User: How does this starting design, a 66-residue minibinder, sit on its target, a hydrogenase maturation protease from Chloroflexota?

Target: MKTIVIGLGNPILGDDGVGWQIARQVQQRSEFPSDIDVDYLSVGGISLMERLIGYDRAILIDSFVTNKNPVGTLFCFSLDELPNRALGHIFSAHDTTLQNALKVGQELGAQLPKEITVVAVESQEVYDFSEQLTPAVAAAVPTAVQAIIDLLGG

Starting design: SWWKKNMSRRQKWELLEQMEERHQRRVAHLLENDPDFDEESLRRLEEVYERDYRKVKEFLFSDDDQ

The predicted pose of the binder on its target:
């Protein structure tokens, strides 16, 4: 089984960087399997689908701004359970959704993961430049890291 | 910043583009929803944004290739 963990987002836009922070901390854990790849992306859609080619399993780590849950709420879903519309970086407003990109790639014969899990943190849009997470989102990071470690080895 | 060392030149440009897109959404939101957001407020906001954009760009591209 070939697995990739991808942090999604923008590390200079506050909570939008939480996926990168979580992926980094997962990669730094001593129990993190050495045969699992980690990458960091700021785009979704076709570019994200192309990065997934050749993997059996992917874990995508992102921020969501739904305004329907307390900031810092952790989500963990199969991609199949998410709506096929823009939500976080998994879906690009300037491109196609990841689900649509995967369909196209599969139809063209690309070997794509059959198991894609999304781990996301409810975040607030912050307009100023910042590398820092808001306190509520920062507080969710240890729990998210452990959830991913459990998915990978537990 | 740990993430800067691992970032390609293309990724640095992607981050700046997203920063600009977020700024444009902020301006659009204020124009539609804040009756006190006038032309002078917009001018001041654009000045702060342009200053911050330059600083971020300099930060992202200031290092030698390491």
């Amino acid at each position: 089984m070939k697995t990739i963990v991808i942090g999604l987002g923008n590390p200079i836009l506050g909570d939008d960087g939480v996926g990168w922070q979580i992926a980094r901390q997962v990669q730094q854990r001593s129990e993190f399997p050495s045969d699992i790849d980690v990458d960091y992306l700021s785009v979704g859609g076709i570019s994200l689908m192309e990065r997934l080619i050749g993997y059996d399993r992917a874990i995508l780590i992102d921020s969501f701004v739904t305004n329907k849950n307390p900031v810092g709420t952790l989500f963990c879903f199969s991609l199949d359970e998410l709506p096929n519309r823009a939500l976080g970086h998994i879906f690009s407003a300037h491109d196609t959704t990841l689900q649509n990109a995967l369909k196209v790639g599969q139809e063209l014969g690309a070997q794509l993961p059959k198991e894609i899990t999304v781990v996301a943190v409810e975040s607030q849009e912050v307009y100023d430049f910042s590398e820092q997470l808001t306190p509520a989102v920062a507080a969710a990071v240890p729990t998210a890291v452990q959830a991913i470690i459990d998915l990978l080895g537990g | 910043s740990w993430w800067k060392k691992n970032m390609s030149r293309r990724q640095k440009w992607e981050l700046l583009e997203q920063m600009e897109e977020r700024h444009q959404r902020r301006v659009a939101h204020l124009l539609e929803n804040d009756p006190d957001f006038d032309e002078e407020s917009l001018r001041r906001l654009e000045e702060v944004y342009e200053r911050d954009y330059r600083k971020v760009k300099e930060f992202l591209f200031s290092d030698d290739d390491q």

Reply: All structures and outcomes here are computed predictions, not laboratory measurements. The binder's first helix lies across a set of target loops. Its L15 rests against target N10 and P11, its E14 and Q18 hydrogen-bond to target S42, and Q18 also bonds to N10. Further along, binder M19 meets the target's hydrophobic I12, L13 and F129, while binder R22 forms salt bridges with target D16 and E125.

In the binder's opening loop, W2, W3 and M7 gather around target W20. From the second helix, V56 touches target F129.

User: In the first trial, does the binder substitution R22K reduce its hold on the target?

Reply: No, the predicted hold is unaffected. Arginine pairs with target D16 and E125 and hydrogen-bonds to the backbone of L13 and V126. Lysine keeps the E125 and V126 links but loses the others, while binder Q18 gains packing against target S42. The full arginine network seems dispensable. The starting design remains the running best.

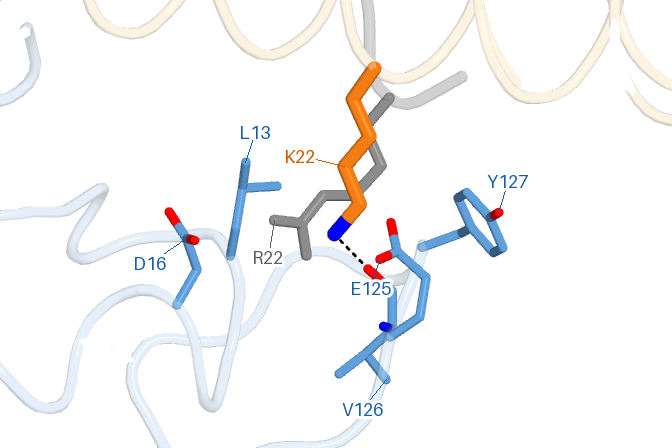
R22K beside target L13, D16, E125, V126 and Y127, with the old side chain gray, the new one orange and target residues blue. Throughout, dashed lines are the polar contacts of just the one model drawn; a bond that most other predictions lack is treated as absent in the text.

User: Is V56W harmful or helpful?

Reply: Helpful, apparently, and by a large predicted margin. Valine on the second helix reaches only target F129, whereas tryptophan spans I12, F129 and E131. Its broad ring probably covers hydrophobic surface that valine is too short to reach. V56W enters the running best.

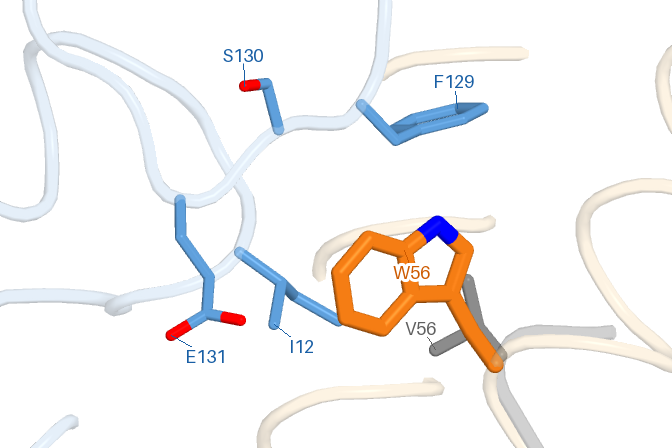
V56W with target I12, F129, S130 and E131.

User: Is the W2T variant worth pursuing for binding?

Reply: Not for binding, which is predicted to be unchanged. In the opening loop, tryptophan lies against target W20, R24 and Y40. Threonine only grazes R24, and binder S1 loses its hydrogen bond to target E131. The contacts do not explain why these losses cost so little. W2 stays.

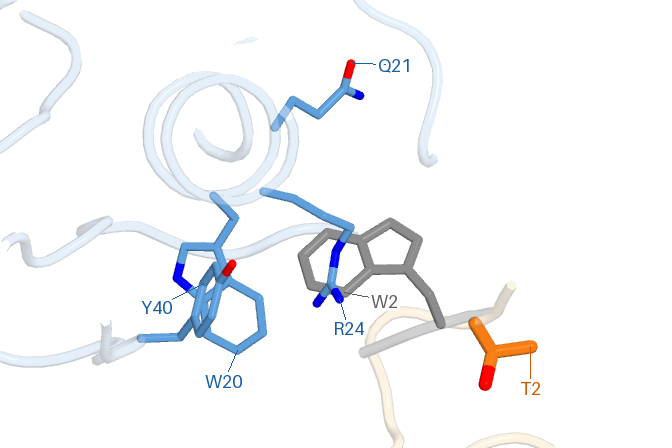
W2T with target W20, Q21, R24 and Y40.

User: Does M19A weaken the binder's hold?

Reply: No, the modelled hold becomes firmer. In the running best, this first-helix methionine touches target L13 and F129, and alanine still touches both. Meanwhile, binder L15 gains contact with target I12, and binder R22 recovers the salt bridge to target D16 that it has in the starting design. A smaller side chain may let the helix settle more snugly. M19A joins V56W in the running best.

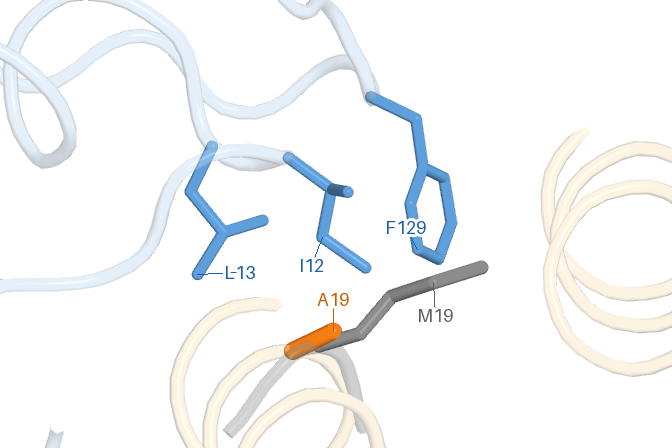
M19A with target I12, L13 and F129.

User: Does E46N help or harm?

Reply: Neither, according to the prediction. This second-helix position makes no lasting contact with the target as glutamate or asparagine, so its charge probably matters little. Binder R22 loses some packing against target D16 at no evident cost. The substitution is not kept.

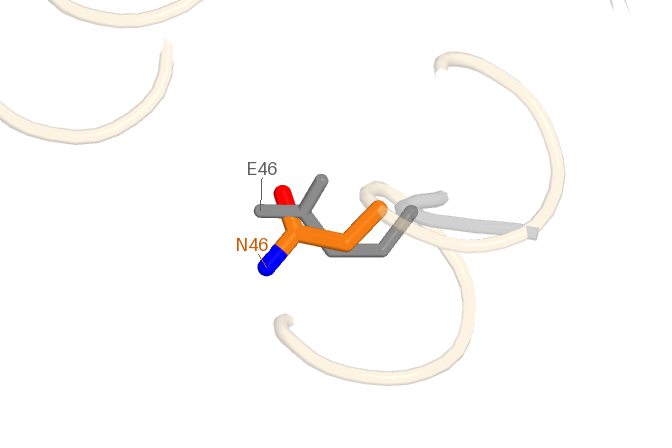
E46N, with no target residue near enough to show.

User: Is Y49F worth pursuing?

Reply: Not for binding; the computed result is about the same. Tyrosine and phenylalanine both lean on target F129 from the second helix, which suggests that the ring makes the contact and the hydroxyl adds little. Y49 remains.

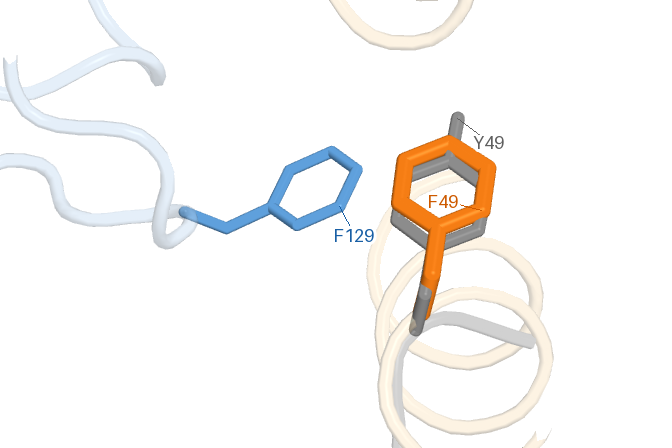
Y49F with target F129.

User: Does R9D loosen the hold?

Reply: No, the expected hold is unaffected. The charge reverses early in the first helix, where neither side chain consistently reaches the target. Binder W2 picks up a contact with target Q21, but the running best keeps R9.

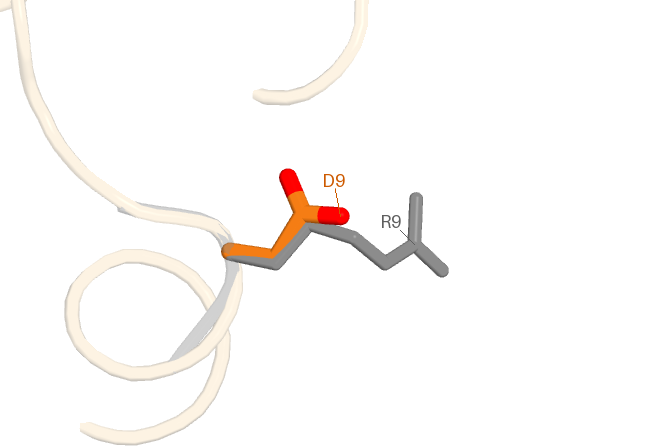
R9D, with no target residue within drawing range.

User: Is N6M harmful or helpful?

Reply: Neither, by the prediction. Asparagine in the opening loop has no stable partner on the target, while methionine reaches target Y40. Its flexible, nonpolar chain suits an aromatic ring, but an added contact need not improve a design. N6 stays.

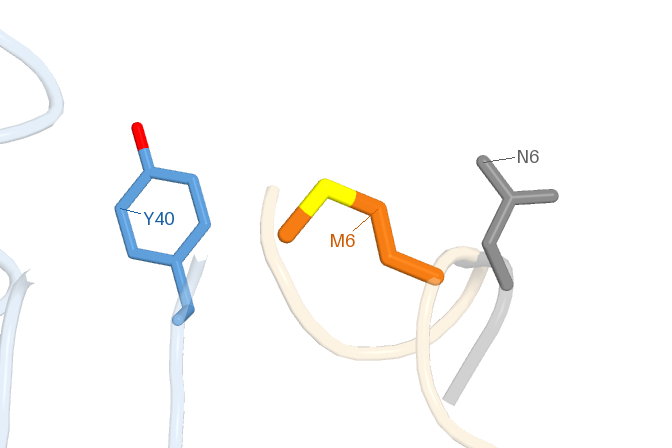
N6M with target Y40.

User: Does the R26Q variant merit following up?

Reply: Not for binding, which is modelled as unchanged. From the first helix, arginine lies along target Y127 and forms a salt bridge with D128. Neutral glutamine keeps only the Y127 contact, and packing also lapses between binder L15 and target I12 and between binder R22 and target D16. The D128 bridge appears optional, though R26 is retained.

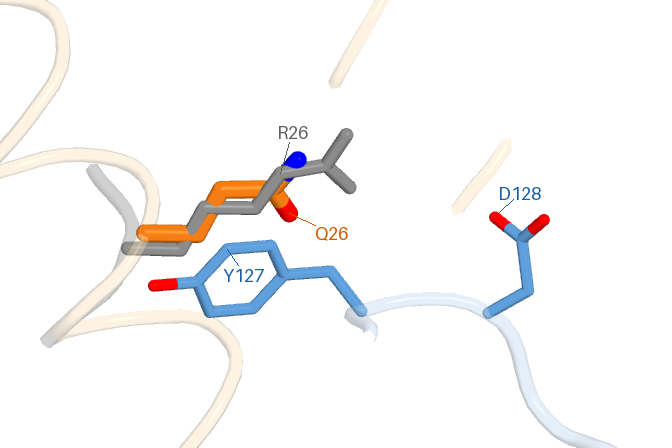
R26Q with target Y127 and D128.

User: Does E21H reduce how well the binder holds on?

Reply: No, the predicted hold stays level. In the running best, this first-helix glutamate merely brushes target H94. Histidine rests against it more fully, but that may bury too little surface to matter. The substitution is left out.

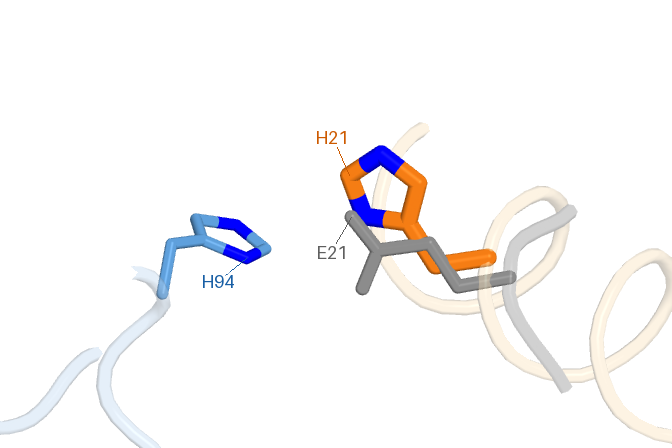
E21H with target H94.

User: Is A19F a help or a harm?

Reply: A harm, and the predicted loss is large. Phenylalanine touches target L13 and F129 just as alanine does, but the surrounding packing suffers: binder L15 loses target I12, binder R22 no longer presses against target D16, and binder Y53 loses target F129. Although the patch is hydrophobic, a rigid ring here probably props the binder away from it. A19 stays.

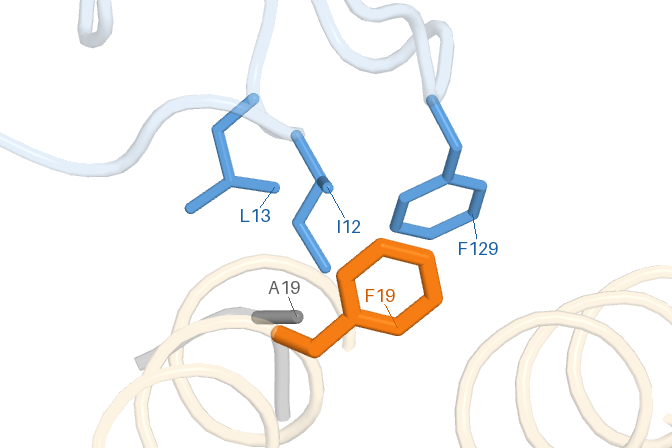
A19F with target I12, L13 and F129.

User: Is R22Q worth pursuing for binding?

Reply: Not for binding; no real change is expected. In the running best, arginine contacts target L13 and Y127, pairs with D16 and hydrogen-bonds to the V126 backbone. Glutamine simply sits against target E125 and Y127. Even the positive charge therefore seems unnecessary at this first-helix position. R22 carries on.

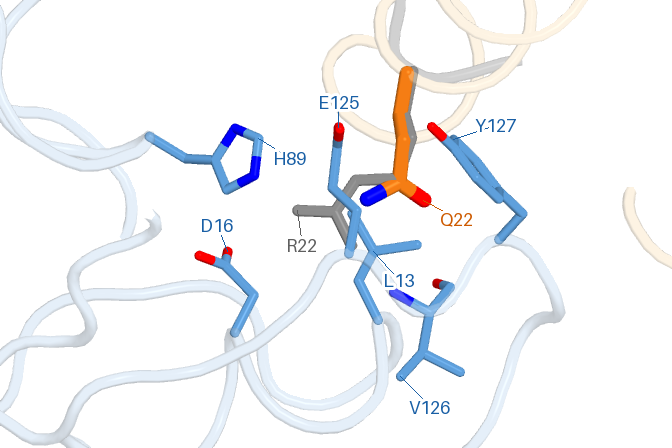
R22Q with target L13, D16, H89, E125, V126 and Y127.

User: Does E14I weaken the hold on the target?

Reply: No, the computed hold is much the same. Glutamate on the first helix hydrogen-bonds to target S42 and touches V43, and isoleucine keeps only the V43 contact. Binder L15 and R22 also lose packing with target I12 and D16, respectively. A nonpolar partner for V43 may offset the losses, or they may simply be minor. E14 is kept.

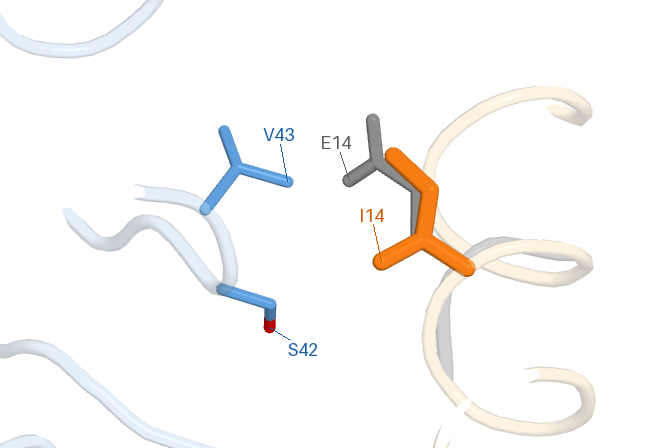
E14I with target S42 and V43.

User: Is L60W harmful or helpful?

Reply: Harmful, with a large predicted drop. Leucine on the second helix only skims target I12, and tryptophan makes fuller contact, but the binder's opening loop rearranges. Its W3 leaves target I12 and picks up R24 and Y40, its W2 loses target W20, and its S1 loses the hydrogen bond to target E131. Binder L15 gains contact with target W20. The new ring plausibly crowds binder W3 out of its place. L60 remains.

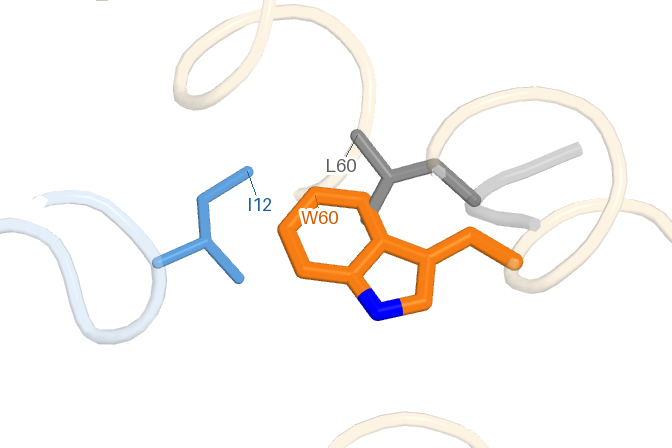
L60W with target I12.

User: Is the A19R variant worth taking further?

Reply: No, it is predicted to bind worse. Arginine keeps alanine's contacts with target L13 and F129, and adds packing and a backbone hydrogen bond with Y127, plus a salt bridge to D128. Target F129 gains binder L16 as a neighbor but loses binder Y49. The likely reason is again bulk in a tight spot, which the new polar links do not repay. The running best keeps A19.

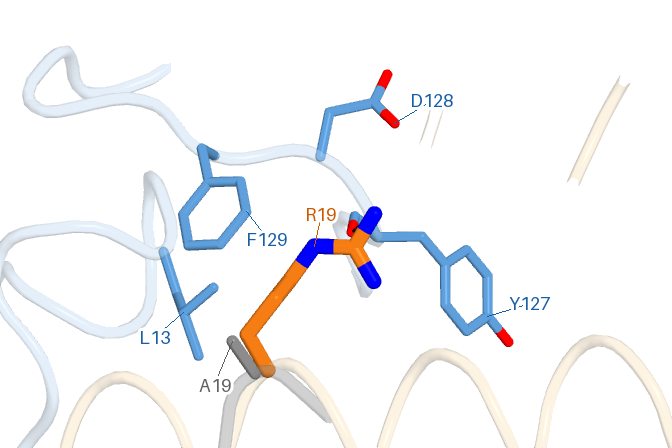
A19R with target L13, Y127, D128 and F129.

User: Does R25W reduce the hold?

Reply: No, the modelled hold is unaffected. This first-helix arginine pairs with target E125 in the starting design, but has no persistent target contact in the running best. Tryptophan finds none either, and is not adopted.

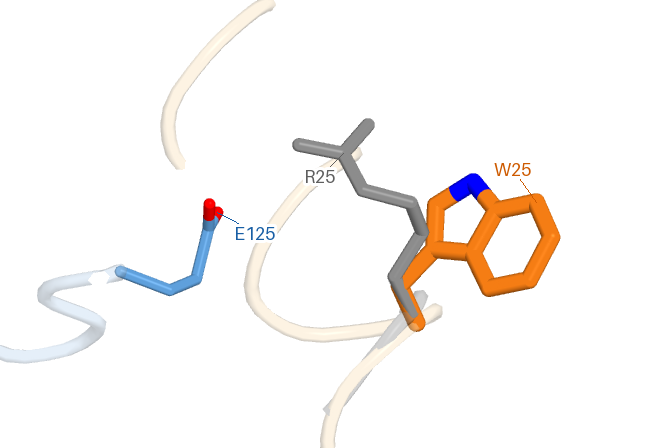
R25W with target E125.

User: Does A19G harm or help?

Reply: Neither, as predicted. Without alanine's methyl group, the position makes only faint contact with target L13 and F129, and binder R22 loses packing against target D16. Since glycine matches alanine while methionine, arginine and phenylalanine all fare worse, leaving room seems to matter more here than making contact. A19 stays.

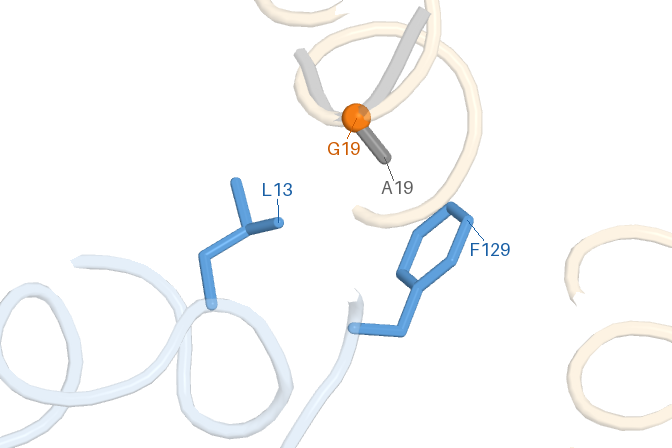
A19G with target L13 and F129.

User: With V56W/M19A in place, is R22K worth pursuing?

Reply: Not for binding, which is again predicted to be unchanged. Lysine gives up arginine's salt bridge to target D16 and its hydrogen bond to the V126 backbone, leaving only glancing contact with those residues and with L13, E125 and Y127. This supports the idea that the interface depends mainly on other positions. R22 is retained.

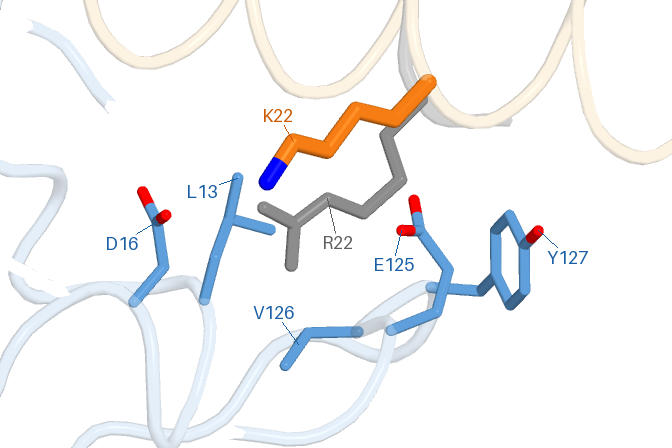
R22K with target L13, D16, E125, V126 and Y127.

User: Does Q11V loosen the binder's hold?

Reply: No, the expected hold is about the same. In the running best, this first-helix glutamine only grazes target Y40, and valine makes similarly light contact with target S42. Binder W2 gains contact with target Q21. Neither side chain at position 11 seems to contribute much, and Q11 stays.

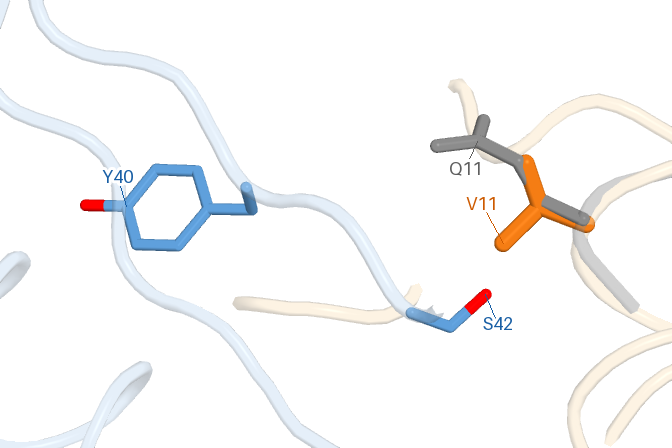
Q11V with target Y40 and S42.

User: Which design is best overall?

Reply: The M19A/V56W design. It is predicted to bind far better than the start, and its interface is modelled with confidence.

Final design: SWWKKNMSRRQKWELLEQAEERHQRRVAHLLENDPDFDEESLRRLEEVYERDYRKWKEFLFSDDDQ

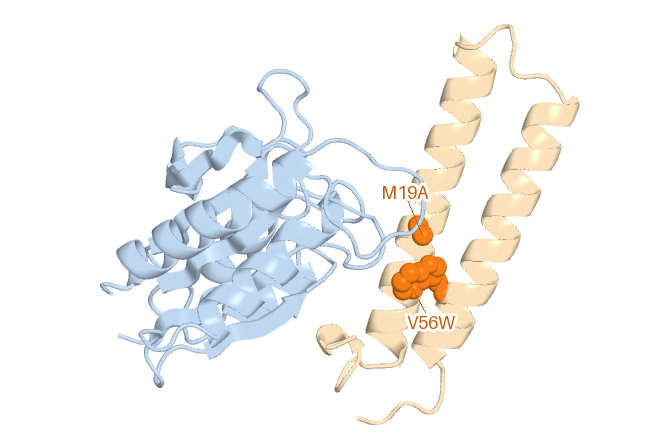
The whole final complex, with the target pale blue, the binder pale orange and the side chains changed by M19A/V56W as orange spheres.

User: What does this target want from a binder?

Reply: The predictions favor a close fit over the target's hydrophobic I12, L13 and F129, with size matched to each position. Binder position 56 does best with a large aromatic side chain, tryptophan, that spans I12 and F129. Position 19 faces the same patch but favors a small one, alanine or glycine.

Around these, the binder's Y49, D52 and Y53 flank target F129, its W3 and L15 cover target P11 and I12, and its Q18 hydrogen-bonds to target N10 and S42. Of those binder residues only Y49 is varied, and phenylalanine serves equally well, so the case for the others rests on contacts alone. The salt bridges from binder R22 and R26, the hydrogen bond from E14 and the ring of W2 each appear replaceable, and extra contacts at positions 6 and 21 bring no predicted gain.

The predictions argue against bulk at binder position 19 and tryptophan at position 60, where a larger side chain can touch the target well while apparently disturbing the fit of its neighbors.